The target is an ATP-grasp domain-containing protein from Pseudomonadota: MEREGRNGPGTVVIYSNRGREALHERAVHLDLGHRLARLQGLDFGGEYDPDTRYPGGLYFVPTGTVIGRRNAGRLGMRSAADLFGGVVPRPFMATKAITHGLLRSGAQAPPGWSPGFVRRVADAVLRGFTAFNRKEAGEAGRRLLAEGPLRIKPVLATGGRGQRLVADPAELERQLAALDETELSRFGLVLEEHLEQVSTYSVGQVQVGDLLATYCGTQRLTRDNRGEEVYGGSDLLVVAGDFAELLALELDDPLRLAVQQARIYDAAALRSFAGFFASRRNYDIARGLDSRGRTRSGVLEQSWRIGGASSAEIAALEAFRAGARSVRTSSLELFGEDKVAPAGACVLFRGEDPELGYLTKCVVTTDNGNP

The starting design is a 66-residue minibinder: MLSKKEREQIEQARRMLEELLQEMELFEEYFEENGGKMDESARFYRDGIVYGLYEKLVEHLREMFR

In silico complex, binder last:
């Protein structure tokens, strides 16, 4: 039961493992690190410095999913209690590549590919294939085109960036010819049915110490200072407890289905990937119409790292520490100097970002049920 | 004093080397977990991933030193 020599990490640190980090992201991550330290009764040590001594051990806030069991072990990340995020043994497991099955038994894949995961999530995902080479991607694409248009999804991009709508075989061939074969071998490529009139849901779970929060909600898009569509926030309904507590609420049918699909995907990942552990797990679910007008719903992608909804997740945990059992939380991204945070919001960043211009990032917590 | 282009080429080479080293470590982890057997998955990793990154790095270095 007790791990006396390791009772509690002493210091929370931000571990920057995603390459370049925008100024506004760094500011938010530092603020959330402070909050995570406060929730656990730990010191906050800022950004991780390998040359610094940290008495009492470390709790990490990685900016990306941590890759490799040996790497994680060297840092001291040995269980979900050691971080806000997740550890996977192979790079493709940190991406949407795991969501769909391969073309056939014996198709090419990196070590650790799990046919069992694919079977377990079959009813929780859209139609699609993952391929780790151009030839198999081509055949998978042709099969999908027999049913309608498809999307080719590069797995390293975020927010749908780089996705291509493909409606005919010649376009499929052009898109595949442009791909780097080594990148395909490392990370794969997703080919997925195209949907119209899409709604996107967020479902997830976070655990920090003895606090457990499970949530569902929606994402909004907004326009940035250049007029481009970007993530604009998440609106979450959060319960203290597990998926069972969340599903006990009155949820409309589309949202209830999304929660059920995310639960299937979440459980399948924990069962299927040896060496995987995570304290923050988020799932994007899409609902829309296929080419024949039929409603489709399925998990698009997982995220086992701090993300856009994390300010709302952590605000909910703070409310639960204060005694609430459910709350509504919203993360907001407001572009332009003329935008003002709503009354009662906690502002995490407000200022000029060198690449995005002026923006405000804030979080709002309201009582369960009504603002 | 290095030009902006030269600094960018060096930075790219460093990133490519770091990626290669990461994949070599992950290959070693798989190889050990697989009892030291060179099965089809290990060959795919070595020949498709590790060697692929090696070739990309060598090509970049050749261009950088021209």
């Amino acid at each position: 039961m007790e791990r006396e020599g390791r009772n509690g990490p002493g210091t929370v640190v931000i571990y920057s493992n995603r390459g370049r980090e925008a100024l506004h992201e760094r500011a938010v991550h530092l603020d959330l690190g402070h909050r995570l330290a406060r929730l656990q009764g730990l010191d906050f040590g800022g950004e991780y410095d390998p040359d610094t001594r940290y008495p009492g051990g470390l709790y990490f806030v990685p900016t990306g999913t941590v890759i490799g069991r040996r790497n994680a072990g060297r840092l001291g990340m040995r269980s979900a209690a050691d971080l806000f995020g997740g550890v996977v043994p192979r790079p493709f497991m940190a991406t949407k590549a795991i969501t769909h099955g391969l073309l056939r038994s014996g198709a090419q894949a990196p070590p650790g590919w799990s046919p069992g995961f694919v079977r377990r999530v079959a009813d929780a995902v859209l139609r699609g294939f993952t391929a780790f080479n151009r030839k198999e991607a081509g055949e998978a694409g042709r099969r999908l085109l027999a049913e309608g248009p498809l999307r080719i999804k590069p797995v390293l991009a975020t927010g749908g960036r780089g996705q291509r709508l493909v409606a005919d075989p010649a376009e499929l061939e052009r898109q595949l010819a442009a791909l780097d074969e080594t990148e395909l071998s490392r990370f794969g490529l997703v080919l997925e049915e195209h949907l119209e009139q899409v709604s996107t849901y967020s479902v997830g779970q976070v655990q920090v110490g003895d606090l457990l929060a499970t949530y569902c909600g929606t994402q909004r898009l907004t326009r940035d200072n250049r007029g481009e569509e970007v993530y604009g926030g998440s609106d979450l309904l959060v319960v203290a407890g597990d998926f069972a507590e969340l599903l006990a609420l009155e949820l409309d049918d589309p949202l209830r289905l999304a929660v059920q699909q995310a639960r299937i995907y979440d459980a399948a990942a924990l069962r299927s990937f040896a060496g995987f552990f995570a304290s923050r797990r988020n799932y994007d679910i899409a609902r829309g119409l296929d080419s024949r007008g039929r409603t489709r719903s399925g998990v698009l992608e997982q995220s086992w790292r701090i993300g856009g909804a994390s300010s709302a997740e952590i605000a909910a945990l703070e409310a639960f520490r204060a005694g609430a059992r459910s709350v509504r939380t919203s993360s907001l991204e407001l572009f332009g100097e003329d935008k003002v945070a709503p009354a009662g919001a906690c502002v995490l960043f407000r200022g000029e970002d060198p690449e995005l211009g002026y923006l405000t990032k804030c979080v709002v917590t309201t009582d369960n049920g009504n603002p | 004093m290095l030009s902006k282009k030269e600094r960018e080429q060096i930075e790219q080479a460093r990133r490519m080397l770091e990626e290669l080293l990461q994949e070599m470590e992950l290959f070693e982890e798989y190889f050990e977990e697989n009892g030291g057997k060179m099965d089809e998955s290990a060959r795919f990793y070595r020949d498709g991933i590790v060697y692929g990154l090696y070739e990309k790095l060598v090509e970049h270095l050749r261009e950088m030193f021209r």

The site is rich in arginine and proline. Binder helix 1 lays glutamates against the target's helical R69, R70, R74 and R186, and reaches its loop residues R90, P91 and P111. Binder helix 2 covers the target's Q108–P111 loop, along with its D180, T182, S185 and R186.

All structures and binding effects here are computed, not measured, and may be mistaken. Each design makes one replacement in the template, meaning the best design so far, which is initially the starting sequence.

L26→K, compared with the template, is predicted to reduce affinity sharply. L26, in helix 1, rests against the target's P91, and with lysine there the binder cannot be placed reliably. A proline ring offers a nonpolar surface, which probably suits leucine much better than a charged side chain. L26 stays.

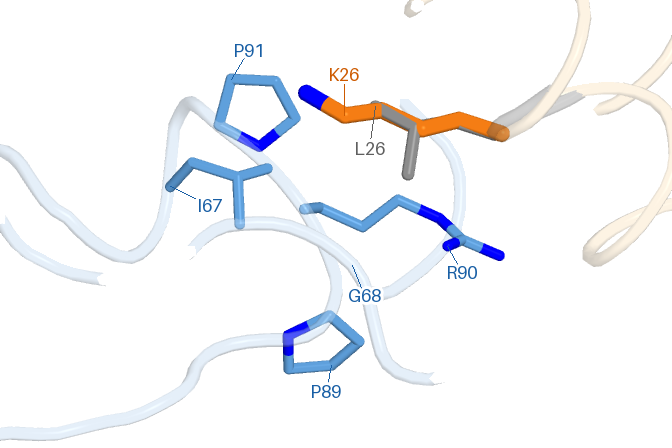
L26→K overlaid on the template's pose, with the old side chain in gray, the new one in orange, and target residues I67, G68, P89, R90 and P91 in blue. Dashes in these pictures mark polar contacts in a single prediction; the text follows the consensus of the predictions, so the two can differ.

When Q22→E is introduced into the template, predicted binding declines. Q22, in helix 1, only grazes the target's I67 and R186, and glutamate finds no lasting partner. The binder's E29 also loses its salt bridge to the target's R70. An unpaired charge near nonpolar I67 may be unwelcome even at this basic site, and the replacement is dropped.

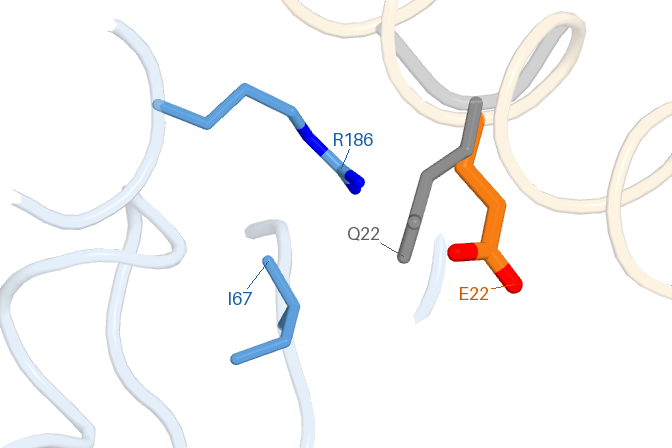
Q22→E with the target's I67 and R186.

Applied to the template, Q22→M is predicted to be binding-neutral. Methionine settles against the target's I67, which glutamine only brushes. The two nonpolar side chains are a reasonable match, but the contact apparently adds little, so the template keeps Q22.

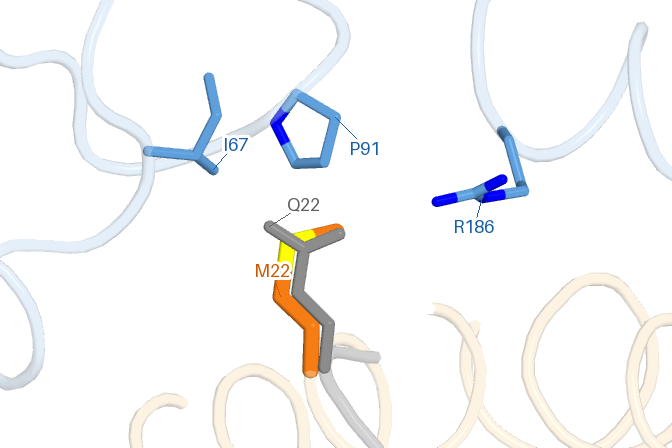
Q22→M with the target's I67, P91 and R186.

With E29→Y, the binder is expected to hold the target far less firmly. E29, in helix 1, lies along the target's R70, pairs with its charge and hydrogen-bonds to its backbone. The tyrosine design has no dependable bound arrangement, suggesting that a bulky, neutral ring cannot reproduce this close fit. E29 is retained.

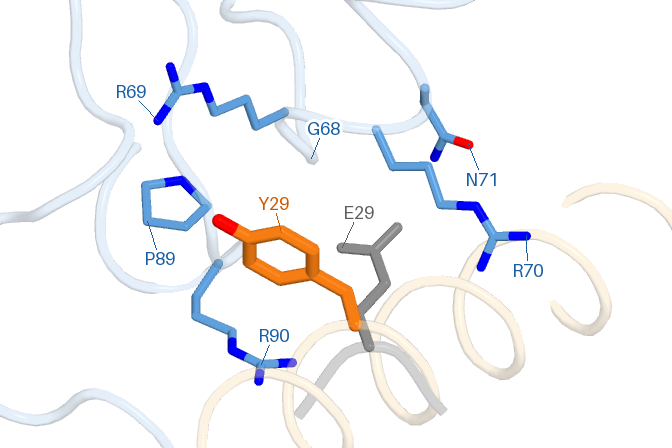
E29→Y with the target's G68–N71, P89 and R90.

The L53→E replacement reduces predicted affinity. L53, in helix 2, sits against the target's T182 and R186. Glutamate still touches T182, but trades the packing on R186 for a salt bridge. Nonpolar contact with the arginine seems to be worth more here than another charge pair, and leucine remains.

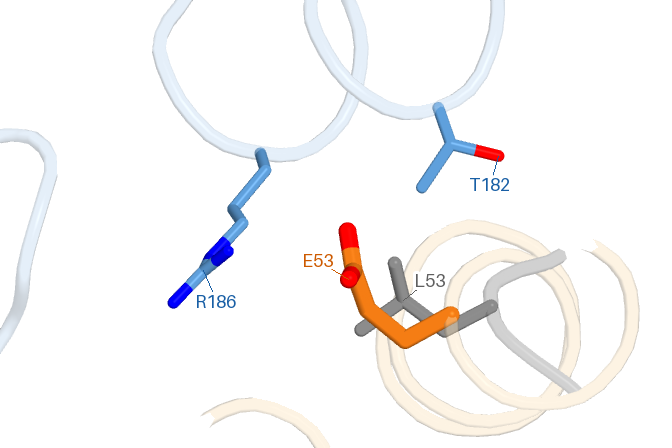
L53→E with the target's T182 and R186.

In the presence of E25→D, modelled binding appears unaffected. E25, in helix 1, forms a salt bridge with the target's R74, whereas the shorter aspartate makes no persistent contact. That bridge seems dispensable, as charge pairs exposed to water often are. The template is unchanged.

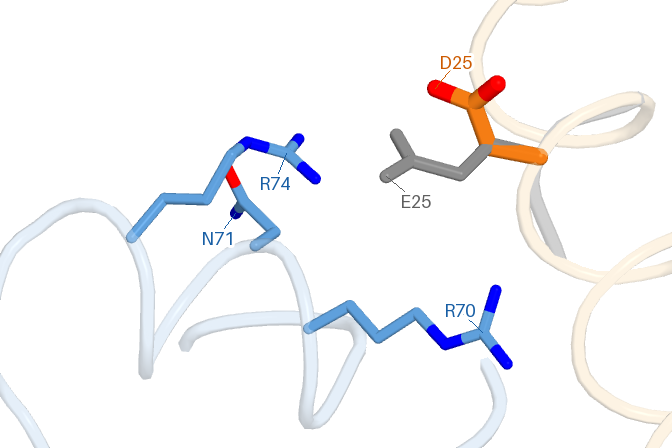
E25→D with the target's R70, N71 and R74.

G48→K, compared with the template, is predicted to enhance affinity. This helix 2 position only skims the target's T182 and S185, with either residue. Elsewhere, the binder's E28 comes to rest on the target's R70, while E29 loses its salt bridge to that arginine. These contacts do not clearly explain the gain, though replacing flexible glycine may steady the helix. This design becomes the template.

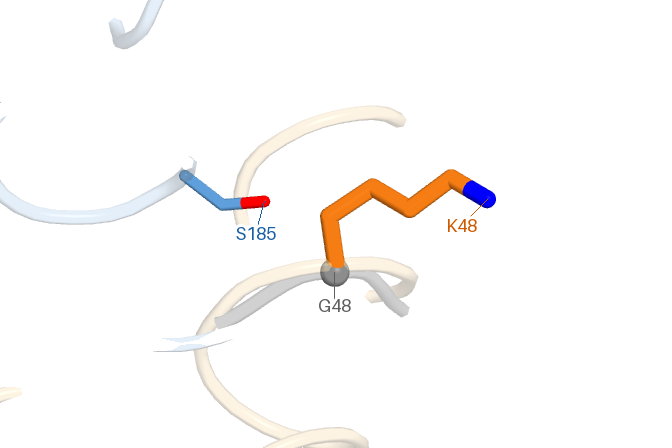
G48→K with the target's S185.

When E19→D is introduced into the new template, predicted binding holds steady. E19, in helix 1, pairs with the target's R186 but lies near its like-charged E183. Aspartate keeps the salt bridge, packs against R186 and avoids the close approach to E183, while the binder's E28 slips off the target's R70. Either acid appears adequate, and E19 stays.

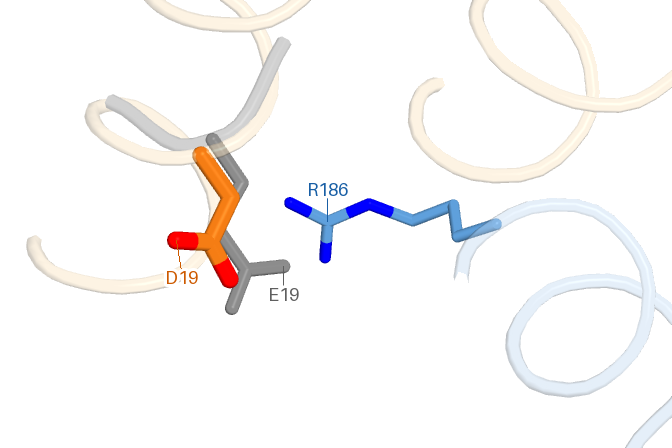
E19→D with the target's R186.

Applied to the template, L53→W is predicted to disfavor binding. Tryptophan retains leucine's contact with the target's T182 but not with R186, and the binder's E28 no longer leans on the target's R70. As with glutamate, a poorer result accompanies lost packing on R186, perhaps because the broad ring fits badly there. The replacement is set aside.

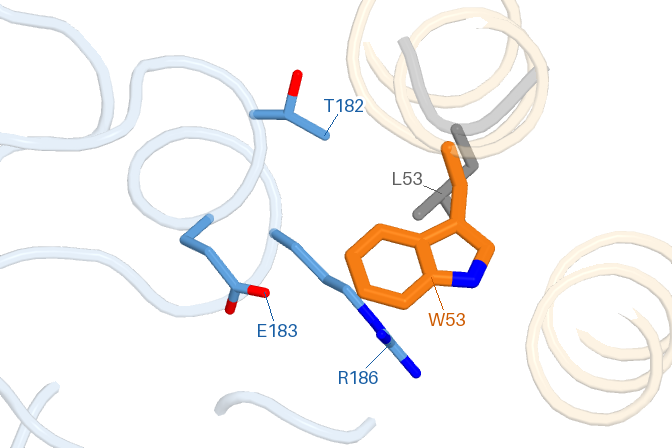
L53→W with the target's T182, E183 and R186.

With S41→K, the binder is expected to hold the target more firmly. S41, in helix 2, touches the target's P111. Lysine preserves that contact and adds a hydrogen bond to the backbone of the target's A109, plausibly through its longer reach. The binder also gains a backbone hydrogen bond between L26 and the target's R90, and packing between K56 and the target's D180, while E28 leaves the target's R70. The benefit may therefore be spread across the interface. S41→K joins G48→K in the template.

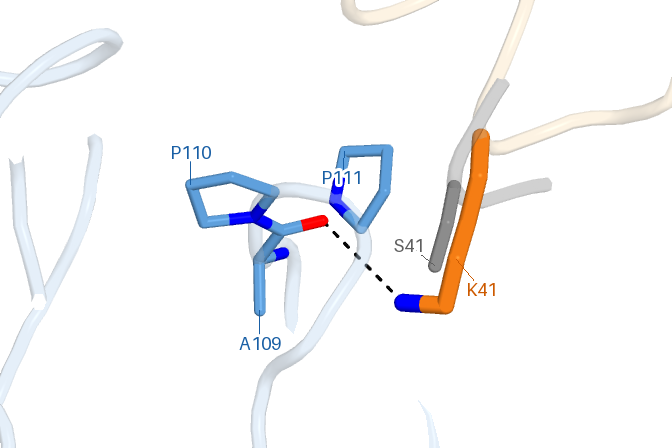
S41→K with the target's A109, P110 and P111.

The L53→F replacement greatly reduces predicted affinity. Leucine fits against the target's T182 and R186, but the phenylalanine design yields no trustworthy placement from which to read contacts. Taken with glutamate and tryptophan, this suggests that the position needs leucine's size and shape as well as its nonpolar character. L53 stays.

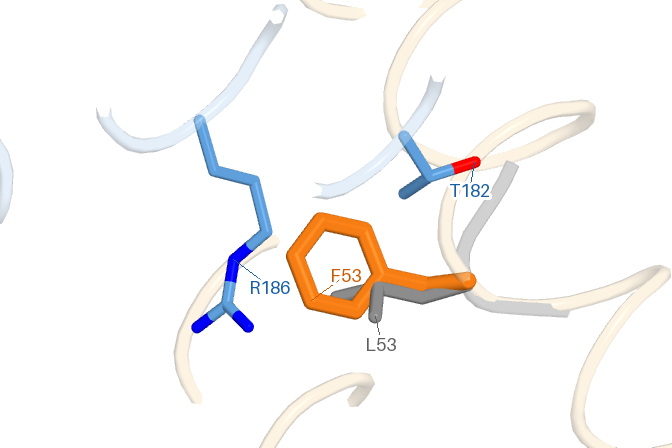
L53→F overlaid on the template's pose, with the target's T182 and R186.

In the presence of E40→K, modelled binding appears unchanged. E40, in helix 2, has no regular partner on the target, while lysine hydrogen-bonds to the backbone of the target's G106. Such a peripheral bond may barely repay the cost of displacing water and ordering a flexible side chain. The replacement is not carried forward.

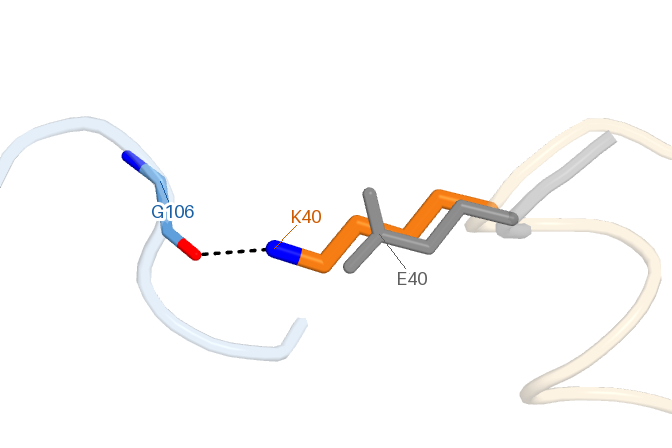
E40→K with the target's G106.

E23→Y, compared with the template, is predicted to reduce affinity by a wide margin. E23, in helix 1, both packs against the target's R186 and forms a salt bridge with it. Tyrosine keeps the packing, hydrogen-bonds to R186 and also reaches the target's P91, while the binder's K56 loses its packing on the target's D180. The new neutral contacts apparently cannot make up for the charge pair, so E23 is kept.

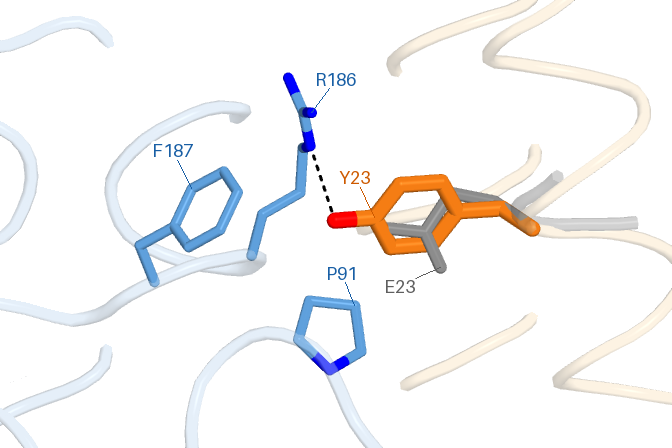
E23→Y with the target's P91, R186 and F187.

When Y45→H is introduced into the template, predicted binding improves. Both rings, at this helix 2 position, lie against the target's P111. With histidine, the binder's K41 gains contact with the target's P110, while K56 stops packing on the target's D180. The smaller ring may let the helix settle better against the proline loop, although the contacts at position 45 alone do not explain the gain. The replacement is kept.

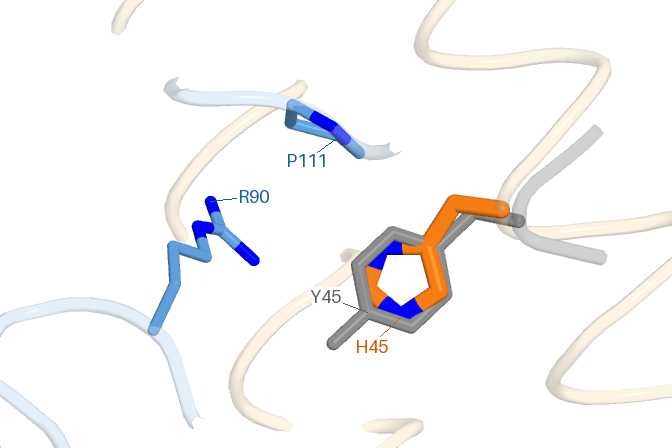
Y45→H with the target's R90 and P111.

The best design overall is G48→K + S41→K + Y45→H, which has a confidently modelled interface and is predicted to bind far better than the start: MLSKKEREQIEQARRMLEELLQEMELFEEYFEENGGKMDEKARFHRDKIVYGLYEKLVEHLREMFR

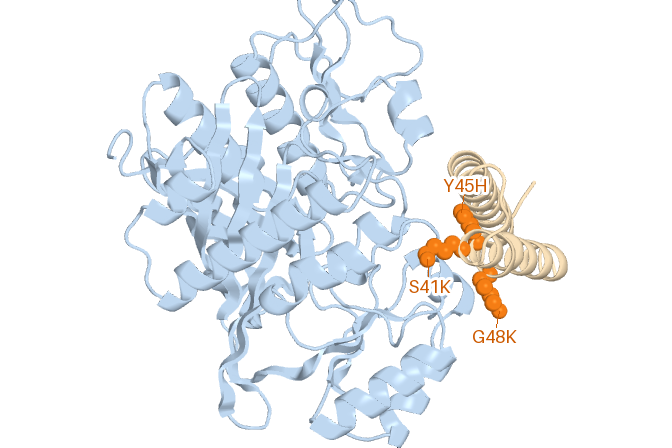
The whole complex, with the target in pale blue, the binder in pale orange, and the side chains of G48→K + S41→K + Y45→H as orange spheres.

For this target, the predictions favor an acidic helix 1 facing the arginines. Glutamate is strongly preferred to tyrosine at binder positions 23 and 29, against the target's R186 and R70 respectively, while positions 19 and 25 tolerate aspartate. Among these charges, the predictions favor leucine at binder position 26, on the target's P91, and at 53, on its T182 and R186.

Along helix 2, they favor lysine at 41 and histidine at 45 against the target's P110–P111 loop, and lysine over glycine at 48. The binder's Y30, F44 and I49 supply further packing, and its E28, E32, E33 and K56 supply salt bridges, though none of these is tested by replacement.

The predictions argue against lysine at binder position 26, glutamate at 22 or 53, and the large aromatic rings tried at 23, 29 and 53. An extra contact alone, as with methionine at 22 or lysine at 40, need not improve predicted binding.